The target is the rhamnogalacturonan lyase domain-containing protein from Candidatus Atribacteria bacterium CG2_30_33_13.

Target sequence: MNGDKAVTATFAANTGCLLVKVYNPEGAGYGAGWVKLFNNSMTFGPYDTDANGWYTFTNIPVGTYTLTATRPGNSGWISPSVQVTITIGAVCQEVELRYTN

Starting nanobody binder, numbered sequentially along the chain: QVQLQESGGGLVQPGGSLRLSCIASGRTSSLFAIGWFRQVPGKERTFVSGIQLETGKTYYVNSVKGRFTISRDRAKNTVYLQMNSLKPEDTAVYYCAALDRDFNYDYWGQGTQVTVSS

The two are predicted to dock like this:
Amino acid sequence: MNGDKAVTATFAANTGCLLVKVYNPEGAGYGAGWVKLFNNSMTFGPYDTDANGWYTFTNIPVGTYTLTATRPGNSGWISPSVQVTITIGAVCQEVELRYTN
Amino acid sequence: QVQLQESGGGLVQPGGSLRLSCIASGRTSSLFAIGWFRQVPGKERTFVSGIQLETGKTYYVNSVKGRFTISRDRAKNTVYLQMNSLKPEDTAVYYCAALDRDFNYDYWGQGTQVTVSS
Repeated sequence: MNGDKAVTATFAANTGCLLVKVYNPEGAGYGAGWVKLFNNSMTFGPYDTDANGWYTFTNIPVGTYTLTATRPGNSGWISPSVQVTITIGAVCQEVELRYTN
Repeated sequence: QVQLQESGGGLVQPGGSLRLSCIASGRTSSLFAIGWFRQVPGKERTFVSGIQLETGKTYYVNSVKGRFTISRDRAKNTVYLQMNSLKPEDTAVYYCAALDRDFNYDYWGQGTQVTVSS
């Protein structure tokens, strides 16, 4: 009988979700760019942000990472970075980055 | 570890066209994007156009949209900037620059002069 089988629990990996929002210093305009999330063990990306400069990393193992965004700037390439600690959760943590020029 | 060399600059009349080339050599498989920047003497370099090498996605500063076209020839490790409808304000030294997959961006060519005058 089907009812005699134990319910198989599918455990989610110890993972979290990170919504990245990248801003130009002068406001709207050049929102497109690339984001990368990495540490000594794992690398996710580079991925395109959407037109607003947003990208969501899903199913990221818990841990501490460097988040880097990049795009062409006025005088060269620009690549701001921040450290992010990913914790377990279905609700995405949010992080902001700003291109400096 | 990556070398970039520009060519194709010169003197042209307003309304004319030029095609710049940026040839990449060395560890080119590590490159993520190539862009063009330009510099007028006494001023900072400014971004002109860029291309993401895997996807072919292109980027332009507003002042060149519709006039300049960036493209690449993957087999030749070369990125082109087709410059049409040139104006005197396009006069500058043009540099290509590369961004690698680790987002290192200290790879620059030596520059090529573009002069637009009657």

Every structure and binding outcome here is computed rather than measured.

The first mutant is F32M/G35T/F103Y. The binder's Phe32 rests on target Trp34 and Pro46, Gly35 grazes target Trp77, and Phe103 covers target Lys36, Pro46 and Thr68 through Thr70. Together, these changes greatly decrease predicted affinity. No reliable pose emerges to show which is responsible, and the starting design remains the parent.

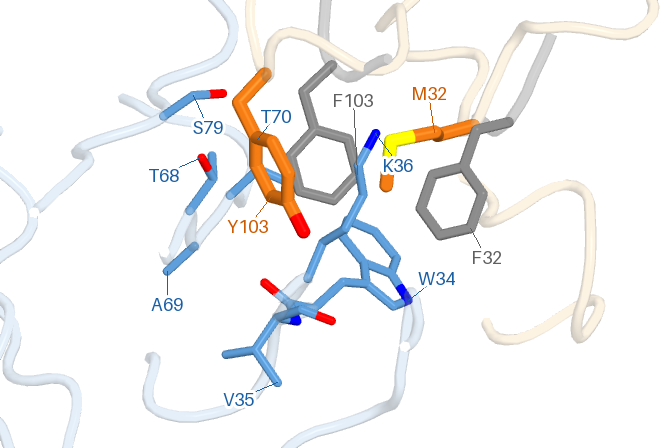
F103Y/F32M is overlaid on the parent's pose near target Trp34, Lys36 and Thr70, with old side chains gray, new ones orange and target residues blue. Here and below, any dashes link polar atoms that lie close in one sampled model; the text goes by what most predictions agree on, which may be fewer bonds.

D102Y replaces a CDR3 aspartate that forms a salt bridge with target Lys36. Relative to the parent, the modelled association is about the same. Tyr102 only brushes Lys36, binder Tyr105 leaves target Trp77, and binder Arg45 gains a hydrogen bond to the backbone of target Ser75. The salt bridge may be dispensable, or its loss offset. The parent stays.

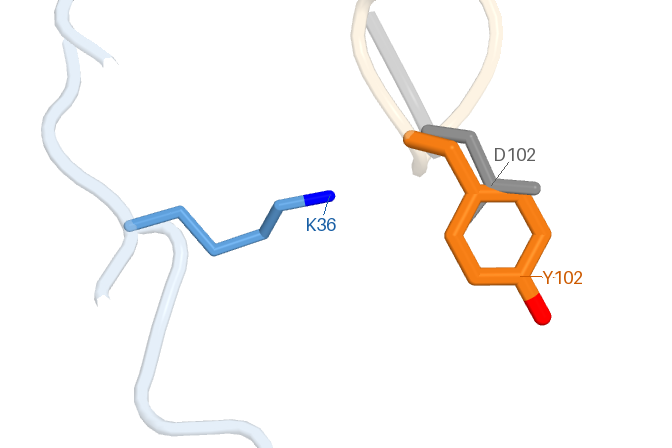
D102Y is shown beside target Lys36.

F32P/R101Y alters the CDR1 ring lying on target Trp34 and Pro46, and the CDR3 arginine whose backbone hydrogen-bonds to target Lys36. The prediction for this pair is strongly unfavorable, and it is dropped. The binder cannot be placed confidently; proline might distort CDR1, but its effect is not isolated.

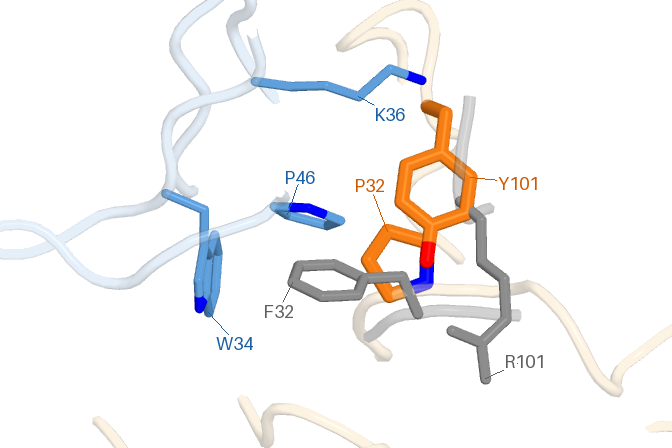
F32P/R101Y is overlaid on the parent's pose near target Trp34, Lys36 and Pro46.

D102E/F103R lengthens the acid paired with target Lys36 and replaces the ring packed against that lysine. With both applied, binding is expected to be reduced, so the parent stays. The pose is uncertain, though arginine's positive charge plausibly fits poorly beside a lysine.

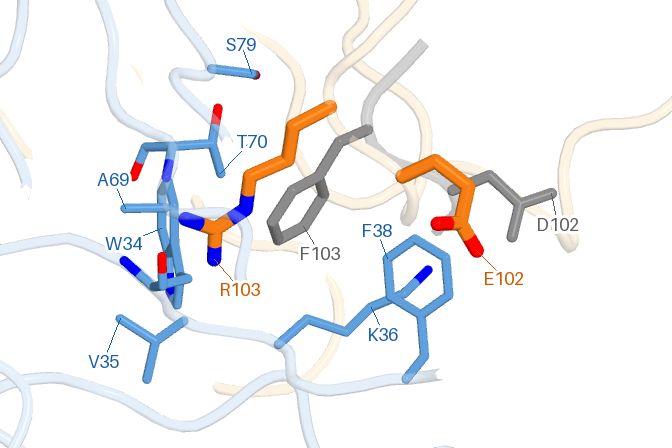
F103R/D102E is overlaid on the parent's pose near target Trp34, Lys36 and Phe38.

Q52N/L99M/R101Y changes Gln52, which lies on target Trp34; Leu99, on target Thr70 and Trp77; and Arg101, bonded through its backbone to target Lys36. Following these changes, the complex shows greatly improved predicted binding, and the mutant becomes the parent.

The binder shifts. Its Asn52 and Thr55 hydrogen-bond to target Asp48, while its Met99 and Ala33 settle on target Trp34. Tyr101 keeps the backbone bond and adds packing against target Pro46. Polar partners for the aspartate and nonpolar cover for the rings probably help, though no single change can be credited.

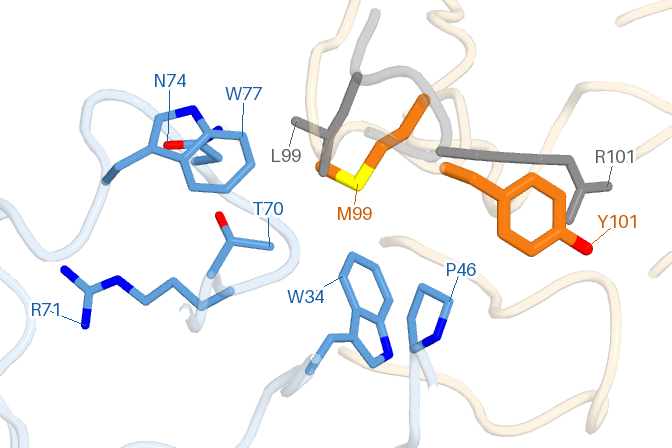
L99M/R101Y is shown with target Trp34, Pro46, Thr70 and Trp77.

M99L/Y101K replaces the methionine on target Trp34 and the tyrosine on target Pro46. Within the binder, this pair decreases predicted affinity and is not kept. The pose shifts, with Leu99 returning to target Trp77 and Lys101 scarcely reaching target Lys36 and Pro46. This suggests that the arrangement centered on Trp34 is preferable.

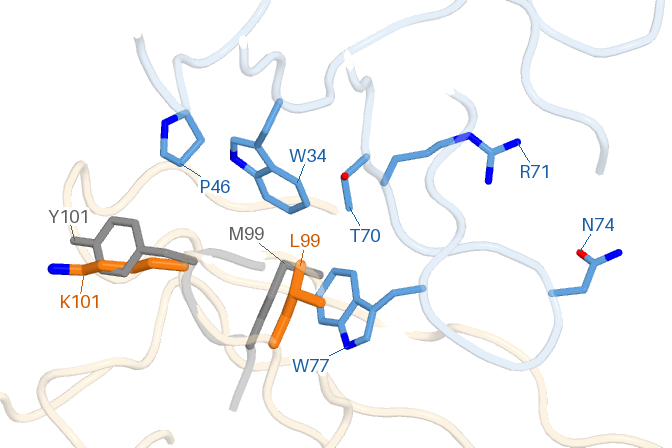
M99L/Y101K is shown with target Trp34, Pro46 and Trp77.

Y101L/F103Y removes the ring on target Pro46 and adds a hydroxyl to Phe103, which now spans the target strands bearing Trp34 and Thr70. Relative to the parent, the computed association is much weaker, and the mutant is discarded. No dependable pose results, but burying an unpaired hydroxyl could be costly.

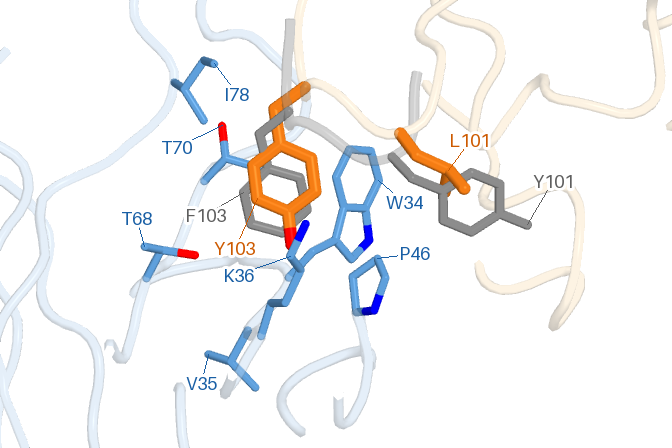
F103Y/Y101L is shown with target Trp34, Lys36, Pro46 and Thr70.

Y59G/F103W enlarges that same phenylalanine and removes a CDR2 tyrosine that hydrogen-bonds to target Trp34 and Asp48 and touches target Ala32 and Pro72. The predicted effect is highly unfavorable, so the parent stands. Without a trustworthy pose, lost tyrosine contacts and crowding by tryptophan both remain possible causes.

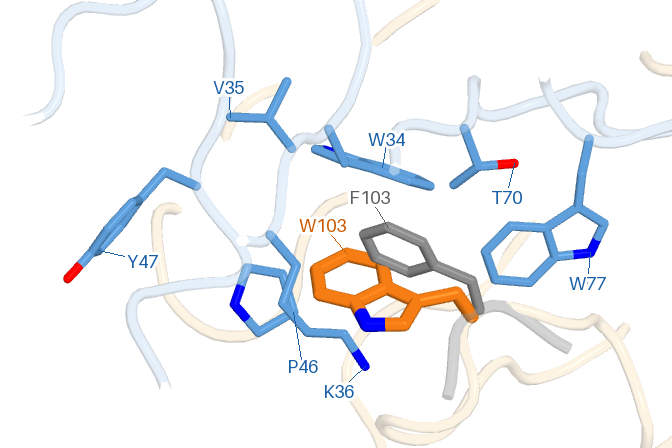
F103W is overlaid on the parent's pose near target Trp34, Lys36 and Pro46.

F32W/M99T changes two binder residues that lean on target Trp34. With these applied, modelled binding is sharply reduced, and neither is kept. The placement is unresolved; a bulkier ring and a short, branched threonine may fit Trp34 poorly.

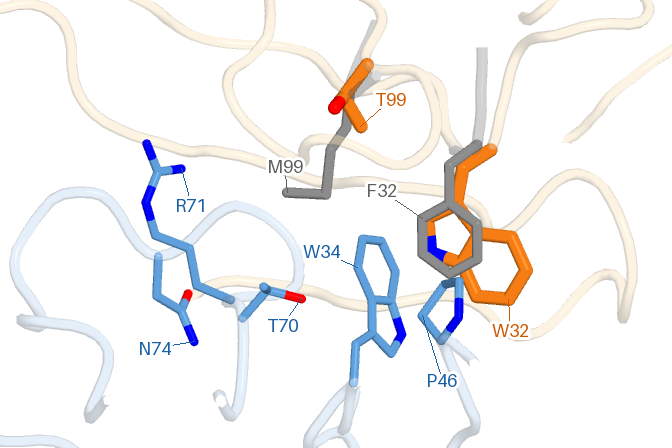
F32W/M99T is shown with target Trp34, Pro46 and Thr70.

T55F/Y101Q/F103Y alters the hydroxyl bonded to target Asp48, the ring on target Pro46 and the ring across the target's strands. Following these changes, the complex shows severely impaired predicted binding, and the parent is retained. No clear pose distinguishes a lost hydrogen bond from disturbed packing.

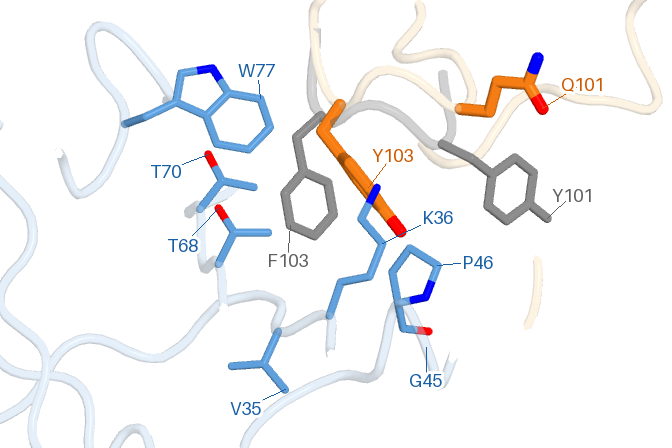
F103Y/Y101Q is overlaid on the parent's pose near target Lys36, Pro46 and Thr70.

T55S trims a methyl group from the CDR2 threonine that hydrogen-bonds to target Asp48. This change increases the binder's predicted affinity and is carried forward. Ser55 keeps the bond, while binder Phe103 loses touch with target Trp77. The contacts do not explain the gain, although serine may orient its hydroxyl more freely.

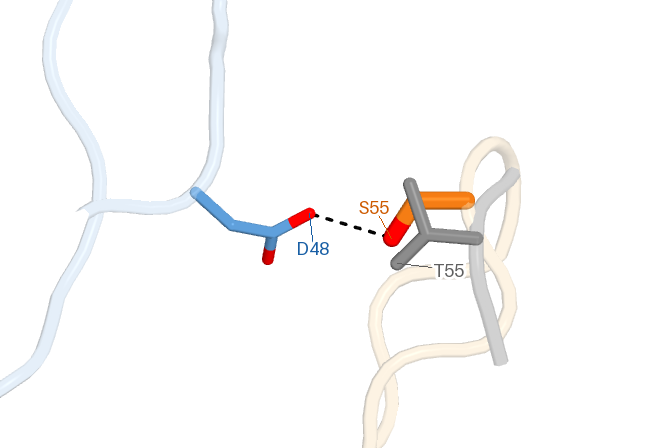
T55S is shown beside target Asp48.

F32N/N104L replaces the ring on target Trp34 and Pro46, plus a CDR3 asparagine with no steady target contact. Relative to the parent, the predicted association is far weaker, and the pair is dropped. No convincing pose is found, but losing nonpolar packing at binder position 32 is a likely contributor.

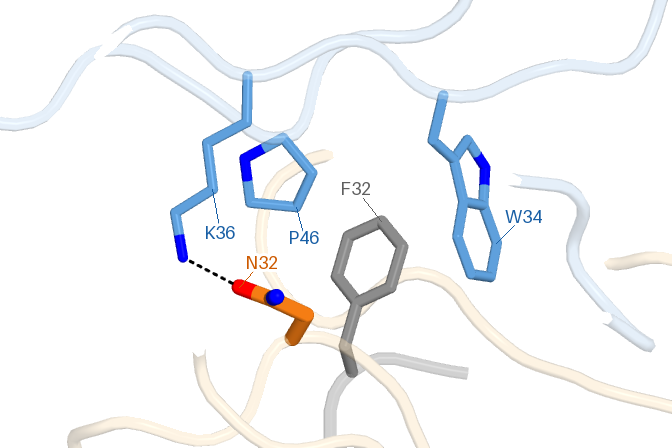
F32N is shown with target Trp34, Lys36 and Pro46.

F32L alone exchanges that ring for a branched aliphatic side chain. The prediction is strongly unfavorable, so Phe32 stays. Leu32 reaches target Pro46 but not Trp34, and binder Asn52 and Tyr59 lose packing on target Asp48 and Ala32, respectively. Hydrophobicity alone seems insufficient; the phenyl ring's reach and flat shape probably matter.

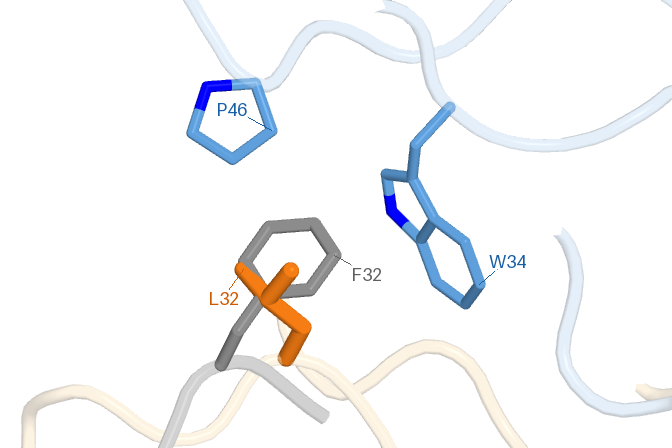
F32L is shown with target Trp34 and Pro46.

F32T/F103Y alters two binder phenylalanines that both touch target Trp34 and Pro46. With this pair applied, binding is expected to fall steeply, and the parent stands. The pose is unreliable, but the result echoes the earlier mutants that lack Phe32 or carry Tyr103.

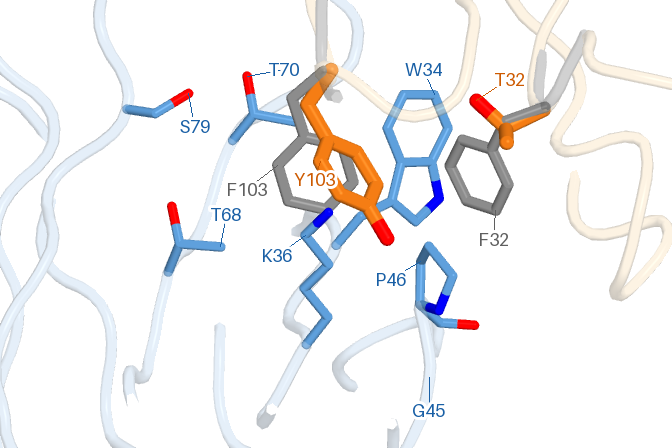
F103Y/F32T is overlaid on the parent's pose near target Trp34, Lys36 and Pro46.

L31I/I34M changes two CDR1 residues with no lasting target contact. Following these changes, the complex shows improved predicted binding, making this the parent. Neither new residue holds a target contact, so the interface offers no direct explanation. They might help position the binder's neighboring Phe32 and Ala33.

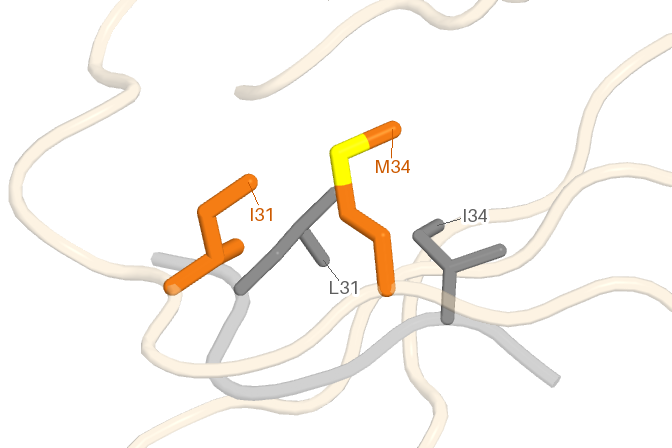
L31I/I34M is shown, with no target residue near enough to draw.

M99G/Y101K removes the methionine now touching target Trp34 and Thr70, and replaces the tyrosine on target Pro46. These changes greatly decrease computed affinity and are discarded. The binder has no well-defined placement. Glycine may leave a gap and loosen CDR3, while lysine could be repelled by target Lys36.

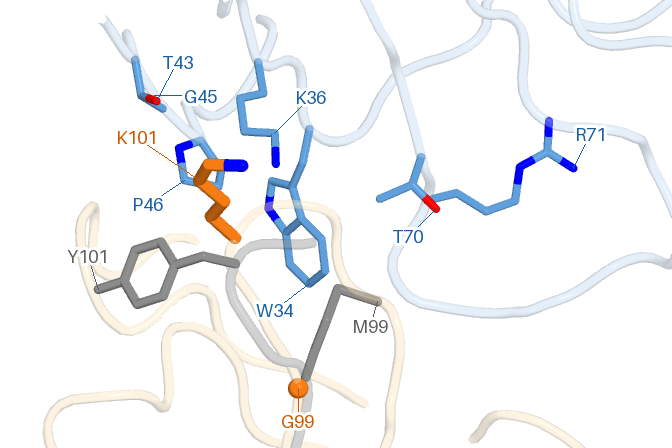
M99G/Y101K is overlaid on the parent's pose near target Trp34, Lys36 and Pro46.

F103M/D106N replaces the ring spanning the target's strands and neutralizes a CDR3 aspartate without steady target contact. Relative to the parent, the modelled association is stronger, and both changes are kept. Met103 preserves the ring's contacts except target Val35, and binder framework residues Phe37 and Trp108 gain packing on target Ser75. Flexible methionine may let the binder seat better, but Asn106 could also contribute.

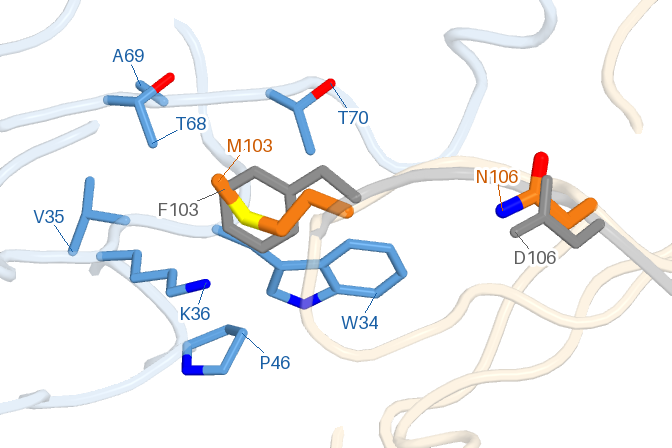
F103M/D106N is shown with target Trp34, Lys36, Pro46 and Thr70.

F32L is now made in this parent, where Phe32 still rests on target Trp34 and Pro46. Its predicted effect is again highly unfavorable, and it is dropped. Leu32 misses Trp34, and losses elsewhere include binder Tyr101's packing on Pro46, suggesting that the phenyl ring also supports nearby contacts.

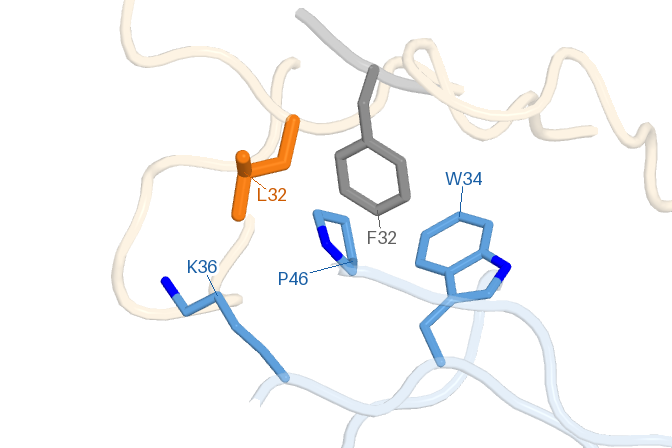
F32L is shown with target Trp34, Lys36 and Pro46.

Y59D replaces the tyrosine that hydrogen-bonds to target Trp34 and Asp48 and lies against Trp34 and Pro72. With it applied, predicted binding is greatly reduced, so the parent stays. Asp59 bonds to target Tyr30 and touches target Ala32 and Pro72, but abandons Trp34 and Asp48. A short acid probably cannot replace the ring and may repel Asp48.

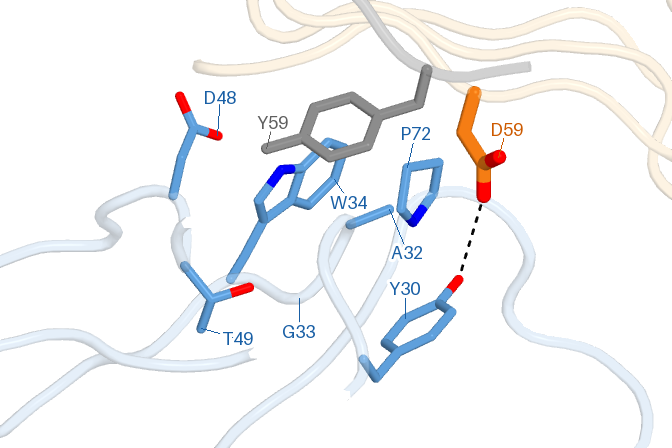
Y59D is shown with target Tyr30, Trp34, Asp48 and Pro72.

The best design carries L31I/I34M/Q52N/T55S/L99M/R101Y/F103M/D106N. Its interface is modelled with confidence, and it is predicted to bind far better than the start.

Final sequence: QVQLQESGGGLVQPGGSLRLSCIASGRTSSIFAMGWFRQVPGKERTFVSGINLESGKTYYVNSVKGRFTISRDRAKNTVYLQMNSLKPEDTAVYYCAAMDYDMNYNYWGQGTQVTVSS

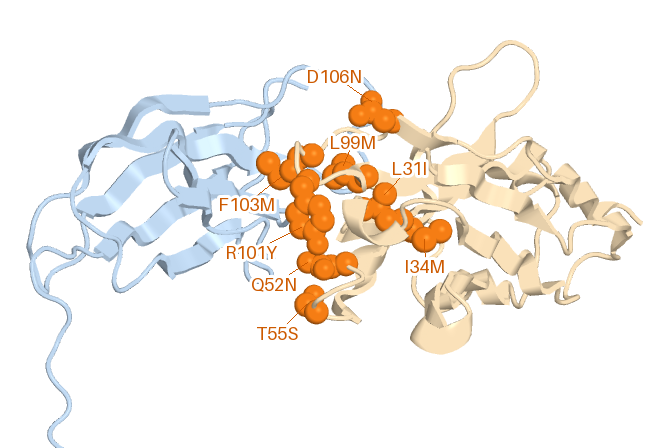
The whole final complex shows the target in pale blue, the binder in pale orange and side chains differing from the start as orange spheres.

The predictions favor a binder that surrounds target Trp34 and Pro46 with aromatic and flexible nonpolar side chains: Phe32, Tyr59, Met99, Tyr101 and Met103. Single changes support Phe32 and Tyr59 most directly, while the evidence for the others comes from combinations. Target Asp48 suits neutral hydrogen-bond donors, supplied by binder Asn52, Ser55 and Tyr59. The binder's aromatic Phe37, Phe47, Tyr105 and Trp108 cover the target loop from Pro72 to Ser75, though they are never varied. Binder Asp102 pairs with target Lys36 but appears replaceable in the starting design.

In the binder, the predictions disfavor replacing Phe32, even with leucine, and putting aspartate at 59. Less certainly, because these changes come only in combinations, they also disfavor small residues at 99, lysine at 101, and tyrosine, tryptophan or arginine at 103.